Engineer: The target is the copper chaperone PCu(A)C from a Gammaproteobacteria bacterium.

Target sequence: MKFKTGRAHFSVSIISLILINACSETQNYMPFEVEAAYATKPLIGINSVAAYMVLKNQTNQTLTIDEISCDNFLADFHESKIDNHSMMVMKKLDKVVIKPNSEVNFQPSGKHIMIMSENFPNNLEVINCQLSVGKEKKYPLVFIIK

Starting minibinder: DDEDEKKIRKIFFKIMIILLSIVYPLLISGKDDDEELQEEFLQIMDQIMFAYENPDDNPEFYKLFELFLKVVEKLVKQ

Modelled complex:
Amino acid sequence: MKFKTGRAHFSVSIISLILINACSETQNYMPFEVEAAYATKPLIGINSVAAYMVLKNQTNQTLTIDEISCDNFLADFHESKIDNHSMMVMKKLDKVVIKPNSEVNFQPSGKHIMIMSENFPNNLEVINCQLSVGKEKKYPLVFIIK
Amino acid sequence: DDEDEKKIRKIFFKIMIILLSIVYPLLISGKDDDEELQEEFLQIMDQIMFAYENPDDNPEFYKLFELFLKVVEKLVKQ
Repeated sequence: MKFKTGRAHFSVSIISLILINACSETQNYMPFEVEAAYATKPLIGINSVAAYMVLKNQTNQTLTIDEISCDNFLADFHESKIDNHSMMVMKKLDKVVIKPNSEVNFQPSGKHIMIMSENFPNNLEVINCQLSVGKEKKYPLVFIIK
Repeated sequence: DDEDEKKIRKIFFKIMIILLSIVYPLLISGKDDDEELQEEFLQIMDQIMFAYENPDDNPEFYKLFELFLKVVEKLVKQ
């Protein structure tokens, strides 16, 4: 009995250490940092919100963000700008490119995310999304409703 | 009738885009020091621009215009 109990206790301790390390390593492998990610509050009868953040490329390589996808919602990258006739225009972006050790600011009147739904929940507090890098790797992203 | 309503909505949005385009340079020039109010204006602008491109998906888009006018009123009162 004492020997059996000692083995079980020791084995559980080893498994716990392995699981802790695996979680830490997954978190450490993200090639970018996300700062101040938020989205505007949904308005009744309006099927979109705008979302903003800062993406920092922590690598020595150019990062190409090919897609954003959000749980239960459609999402796309967009950019607002002034055209050659002094008119505000908005266009969809197919991708976002971040130079080595640089950042891209998604900010009002600039680059941003449009998140779309036919019906936003009344008590929506967060929007869970993923960024696709190089079309193969997906990384989690959370926008907080402000 | 349906087509007439859609045409009226597009004209209304076009007027709003013209107004936004007039206000935007004044806002950027830094005449107002209220950064929070400026950011609110720019957020509304992004949503109005998107609703212009998607008028059929935003049946109550006039609420965005009401919000725009409210923010413009605050900017004028400064």

Analyst: All structures and changes in binding here are computed predictions, with no measurement to confirm them.

Engineer: Where does a binder with S21I, Y24L and F50K stand relative to the starting design?

Analyst: Far behind in predicted binding, with no reliable pose. Binder F50 originally nestles among target S48, H78, M90, M114 and M116, where a charged lysine is probably costly. The other replacements disturb S21's hydrogen bond to the target M88 backbone and Y24's contact with target I82 and M88. The start remains the current lead.

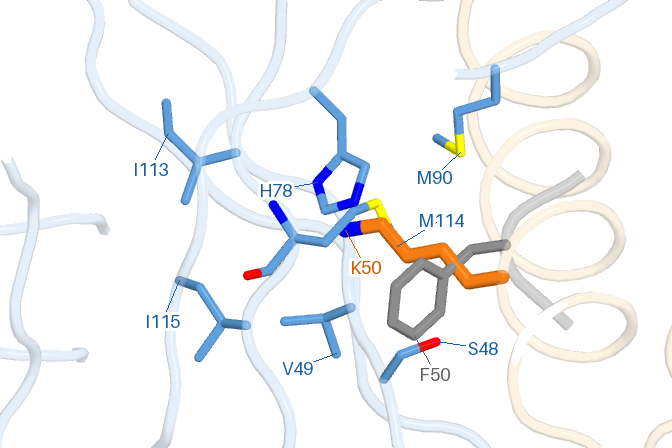
F50K overlaid on the earlier pose near target H78, M90 and M114, with the old side chain gray, the new one orange and target residues blue. The close-ups each come from a single predicted structure, whose polar contacts are dashed; some don't hold up in repeat predictions, and the text doesn't count them.

Engineer: Do K10R, Q43E and M49L undermine what the current lead does well?

Analyst: No, they are predicted to build on it, and all carry forward. Binder E43 keeps glutamine's hydrogen bond to target Y38 and adds a salt bridge to K146, which binder E39 now also reaches. That charge pairing plausibly helps. L49 covers target M88, V89 and M90 as methionine did, while position 10 has no lasting contact.

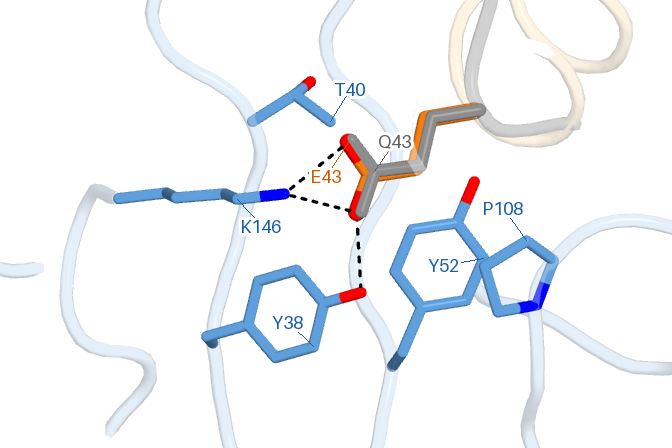
Q43E beside target Y38, T40, Y52, P108 and K146.

Engineer: How do F13L, D34S and P55E affect the thermodynamic favourability of binding?

Analyst: It goes up in the prediction, making this the current lead. None of these positions steadily touches the target, before or after. Binder N58 shifts its hydrogen bond from the backbone of target N47 to G45, and neighbouring backbone bonds disappear, but the contacts don't explain the gain.

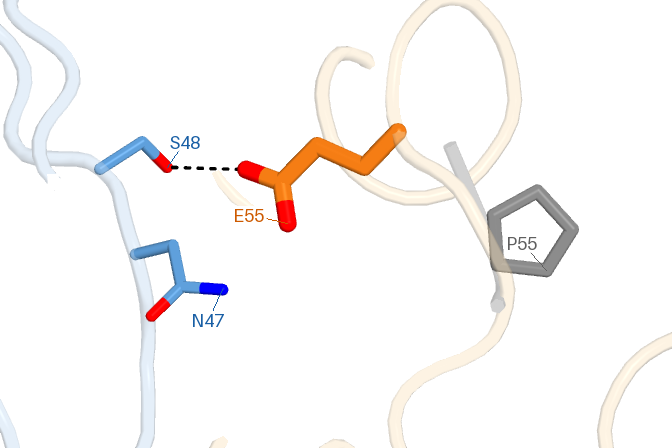
P55E near target N47 and S48, with the old binder overlaid on the new pose.

Engineer: Where does the trial with I17V, N58S and F61Y stand?

Analyst: About level in predicted binding, so the current lead stays. Binder S58 trades a hydrogen bond to the target G45 backbone for one to N47's, perhaps an even exchange. Positions 17 and 61 still only graze the target.

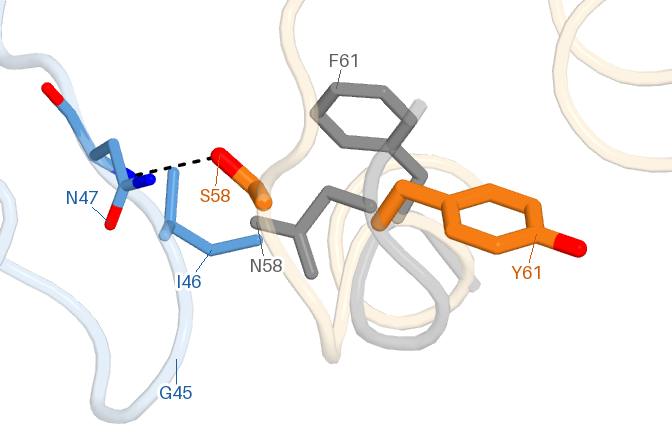
N58S and F61Y near target G45, I46 and N47.

Engineer: Do K14N, E43N and D46N undermine the current lead?

Analyst: Yes, predicted binding falls sharply. Binder N43, shorter and neutral, reaches target T40 but loses Y38 and K146. N46 still hydrogen-bonds to target Y52 and S80, but loses H112 and swaps the S109 backbone for P108's. Position 14 gives up a faint touch on target M87. Removing both acids from the second helix is the likelier cause.

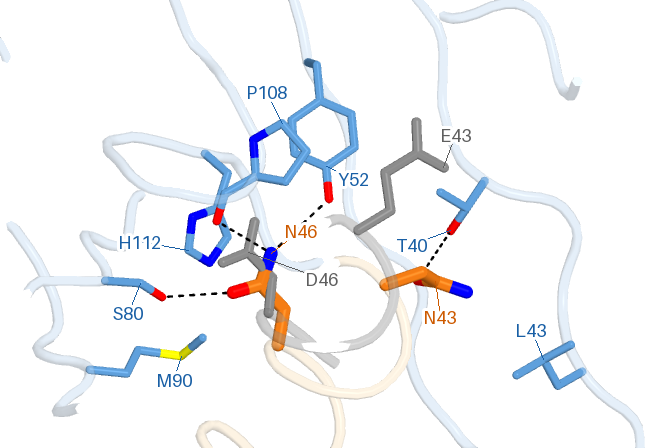
D46N and E43N among target T40, Y52, S80, P108 and H112.

Engineer: What do L42S, L49V and F61K do to the favourability of binding?

Analyst: It is predicted to drop. Binder S42 hydrogen-bonds to target S109, V49 keeps leucine's partners, and K61 loses a light contact with target I46. Elsewhere, binder S21 lets go of target M87 and M88. Smaller side chains at 42 and 49 may support the interface less well.

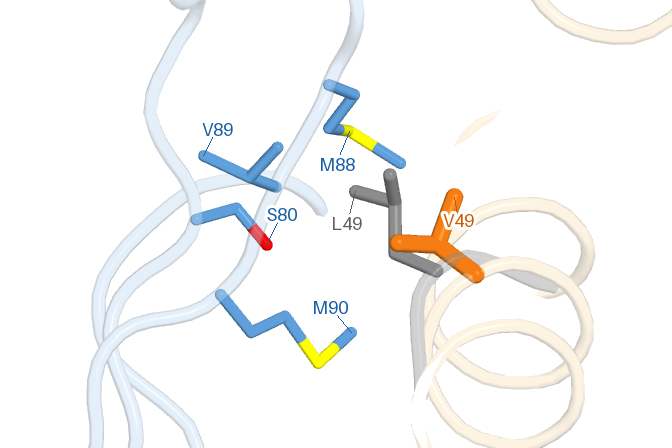
L49V beside target M88, V89 and M90.

Engineer: Where do E43D, D46N and L67I leave the design?

Analyst: Behind the current lead in predicted binding. Binder D43 keeps the charge but bonds to target T40 and Y52, missing Y38 and K146, which suggests that reach matters too. N46 again loses the target S109 backbone, and I67 exchanges contact with target L43 for a brush against I44.

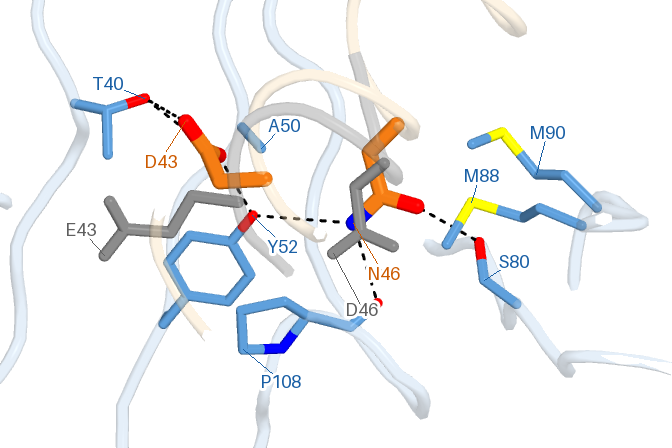
D46N and E43D near target T40, Y52, S80 and P108.

Engineer: Do D46L, Q47N and L49S undermine the current lead?

Analyst: Yes, severely, and the prediction finds no dependable pose. Leucine cannot make binder D46's hydrogen bonds to target Y52, S80 and S109, while serine offers little to the greasy patch under L49. Either could matter more than shortening Q47, which only skims the target.

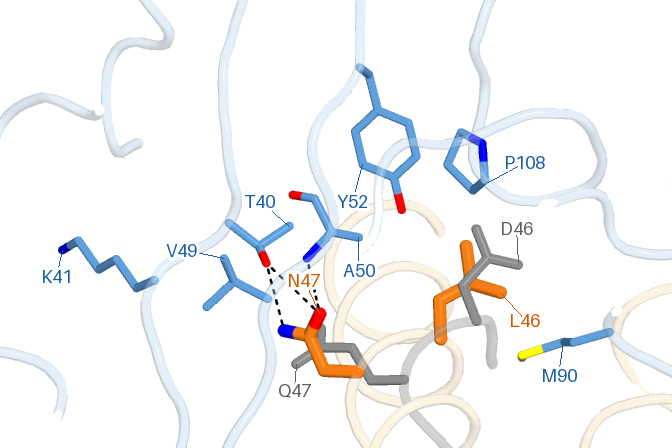
D46L and Q47N near target T40, A50, Y52 and P108.

Engineer: How is favourability affected by E53P, F61Q and K63Y?

Analyst: It falls steeply in the prediction, leaving the pose uncertain. Binder E53 and F61 have only marginal contacts, but proline may distort the second helix. Replacing K63 also threatens its hydrogen bond to the target I44 backbone.

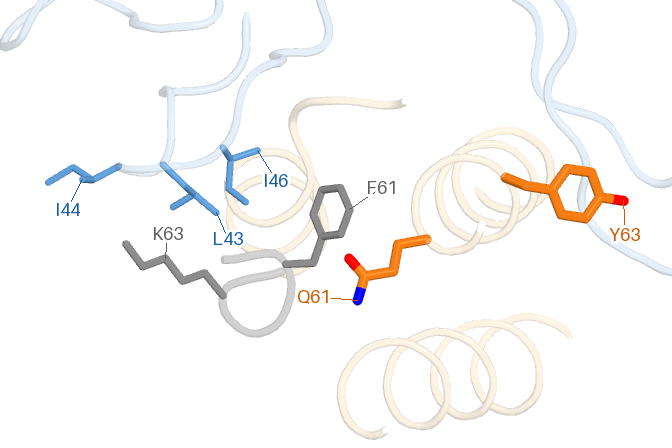
K63Y and F61Q overlaid on the earlier pose near target L43, I44 and I46.

Engineer: Where does a variant with L20Y, L42V and F61V stand?

Analyst: Behind, by prediction. Binder Y20 gains firmer contact with target M88 and a hydrogen bond to S109. However, V42 loses target S109, V61 loses I46, and binder M45 leaves M88 and S109. The lost packing may outweigh the new bond.

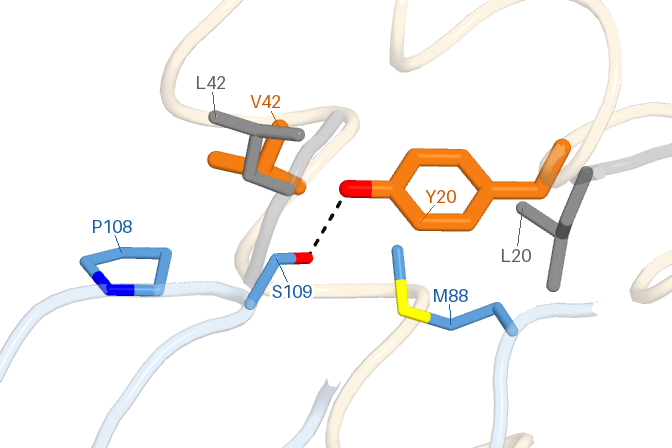
L42V and L20Y beside target M88, P108 and S109.

Engineer: Do L20F, N54L and F61Y undermine the current lead?

Analyst: Yes, predicted binding weakens. Binder F20 only grazes target M88, as leucine did, L54 loses a faint contact with H78, and Y61 sits more firmly against I46. These small shifts don't account for the decline.

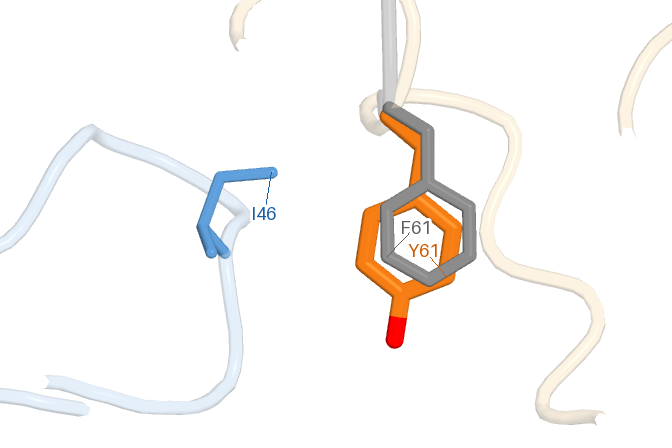
F61Y beside target I46.

Engineer: What happens to favourability with K14M, I18L and E43K?

Analyst: It is predicted to drop a long way. Binder K43 still bonds to target Y38, but the salt bridges from positions 43 and 39 to target K146 vanish, and like charges probably repel. L18 retains contact with target M87, while M14 loses its slight touch there.

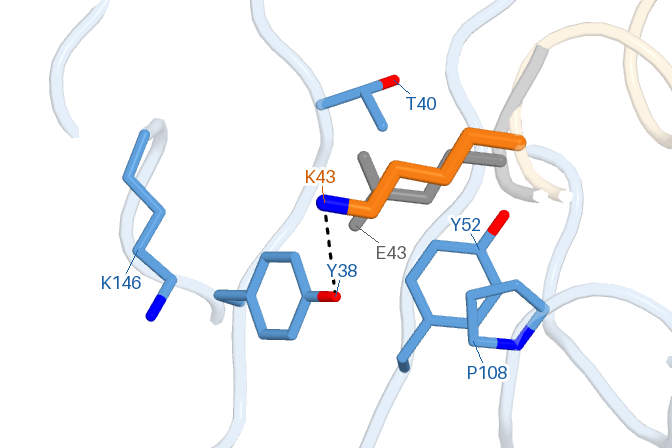
E43K near target Y38, Y52, P108 and K146.

Engineer: Where do L20M, S21W and D46F place the binder?

Analyst: Far behind in predicted binding, without a trustworthy pose. Binder S21 and D46 are small hydrogen-bonding residues lying close against the target, so large rings probably crowd both sites and break those bonds. Position 20 has little contact to lose.

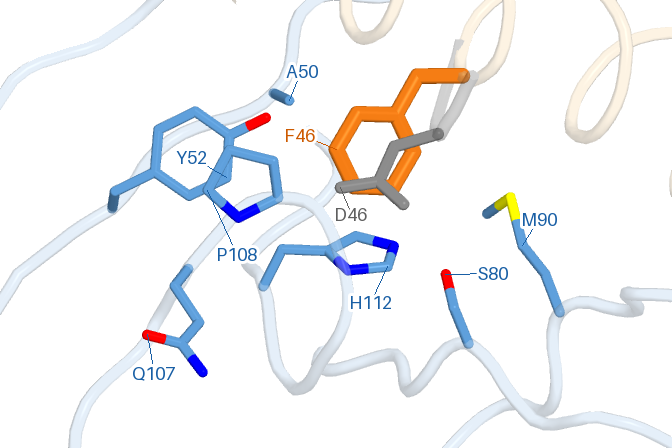
D46F among target Y52, S80, M90, P108 and H112.

Engineer: Do L42Y, D46F and F50V undermine the current lead?

Analyst: Yes, heavily, with no convincing pose predicted. Binder position 46 again loses its polar group, valine probably underfills F50's pocket, and tyrosine may be too bulky against target P108 and S109. Their shares can't be separated.

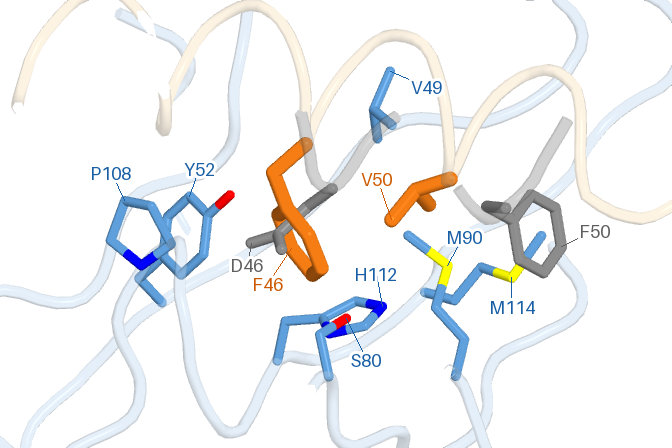
D46F and F50V near target Y52, S80, M90, H112 and M114.

Engineer: How does favourability respond to L42H, L49A and E60D?

Analyst: The predicted loss is large, and no pose is reliable. Binder L42 rests on target P108 and S109, and L49 on M88, V89 and M90, so a polar ring and a lone methyl plausibly weaken both patches. D60 shortens a loop residue beside target G45.

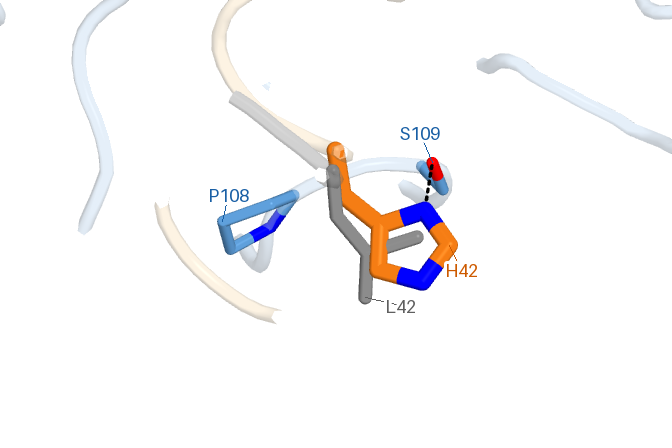
L42H beside target P108 and S109.

Engineer: Where does the trial with L42T, E43W and E53L stand?

Analyst: Far behind in predicted binding. Binder T42 keeps leucine's partners and L53 settles against target M90. W43, however, retains only target T40, abandoning Y38, Y52, P108 and K146, which is the likeliest explanation.

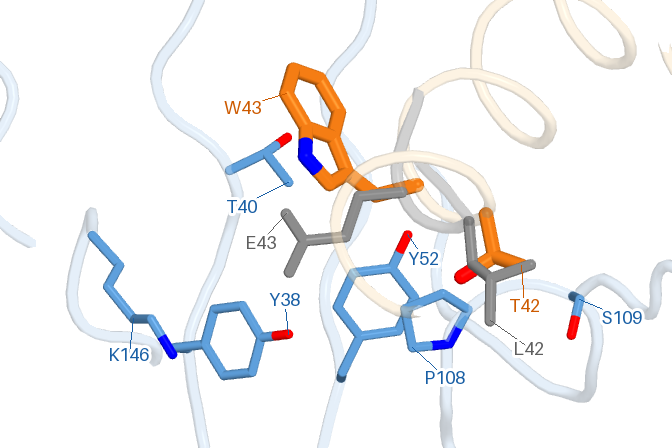
E43W and L42T near target Y38, T40, P108, S109 and K146.

Engineer: Do E43I, F50L and F61V undermine the current lead?

Analyst: Yes, predicted binding is much weaker. Binder I43 cannot bond to target Y38 or K146. L50 reaches target M90 and M114 but misses S48, H78 and M116, suggesting that this pocket needs size as well as hydrophobicity. V61 again loses target I46.

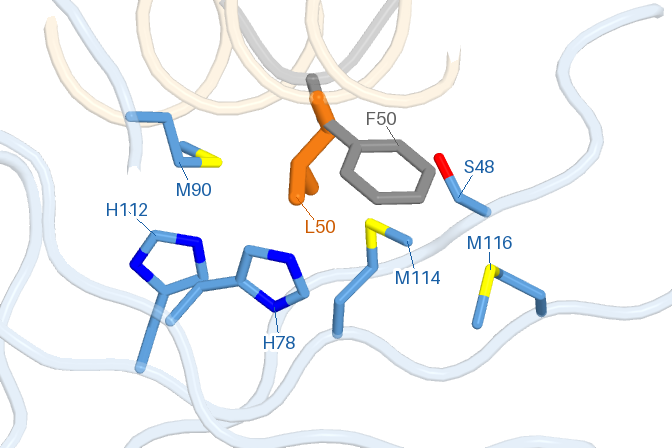
F50L among target S48, H78, M90, M114 and M116.

Engineer: How is favourability affected by I17L, M45Q and L67K?

Analyst: It goes far down in the prediction, and the binder adopts a different pose. Binder Q45 leaves target M88 and S109 to bond with N47 and S48, L17 moves to target I46, and K67 loses target L43. The nonpolar M45 and L67 may help hold the original arrangement.

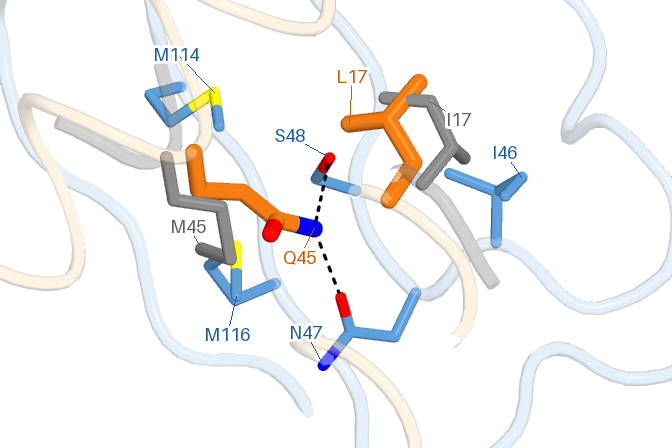
M45Q and I17L near target I46, N47, S48, M114 and M116, with the old binder overlaid on the new pose.

Engineer: Where do E39R, E53F and N54F leave the design?

Analyst: Ahead in predicted binding, so this becomes the current lead. Binder F53 lies against target V89, and F54 spreads over H78, M90, K91 and K92, where the old side chains made only glancing contact. R39 gives up its salt bridge to target K146, though E43 keeps its own. The added aromatic packing probably outweighs that loss.

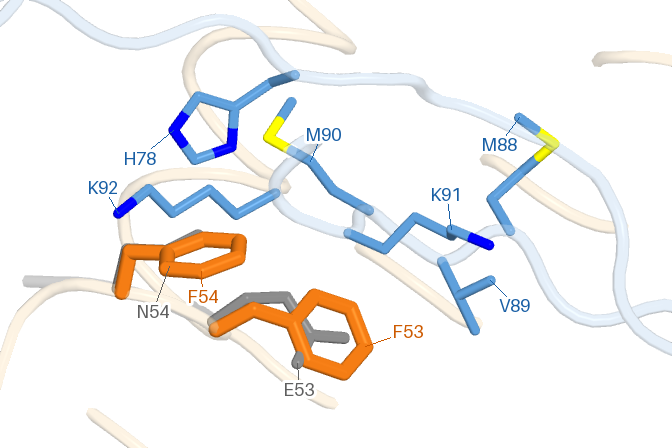
N54F and E53F beside target H78, V89, M90, K91 and K92.

Engineer: Which design is best overall?

Analyst: That one, predicted to bind far better than the start, with a confidently modelled interface. It carries K10R, F13L, D34S, E39R, Q43E, M49L, E53F, N54F and P55E.

Final sequence: DDEDEKKIRRIFLKIMIILLSIVYPLLISGKDDSEELQREFLEIMDQILFAYFFEDDNPEFYKLFELFLKVVEKLVKQ

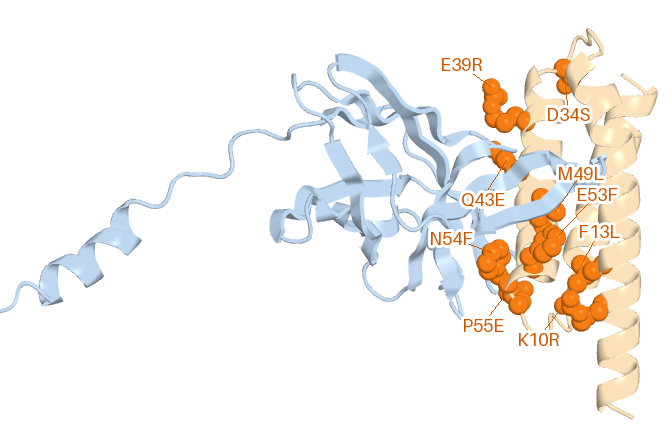
The final complex, with the target pale blue, the binder pale orange and side chains that differ from the start as orange spheres.

Engineer: What does this target want from a binder?

Analyst: Replacements always came in groups, so each preference is an inference. The predictions favor a second helix with two acids: E43, long enough to reach target Y38 and K146, and D46, bonding to Y52, S80 and the S109 backbone. Around them they favor nonpolar L42, M45 and L49 against the target's P108–S109 loop and M88–M90 strand, F50 filling the pocket by H78, M114 and M116, and aromatics at 53 and 54 extending toward V89 and K92.

On the flanks, binder S21 and Y24 hold target M88, while K63, L64 and L67 meet the loop from target L43 to I46. The predictions argue against shortening, neutralising or reversing the acid at 43, losing the acid at 46, shrinking 49 or 50, burying a charge at 50, and putting proline in the second helix.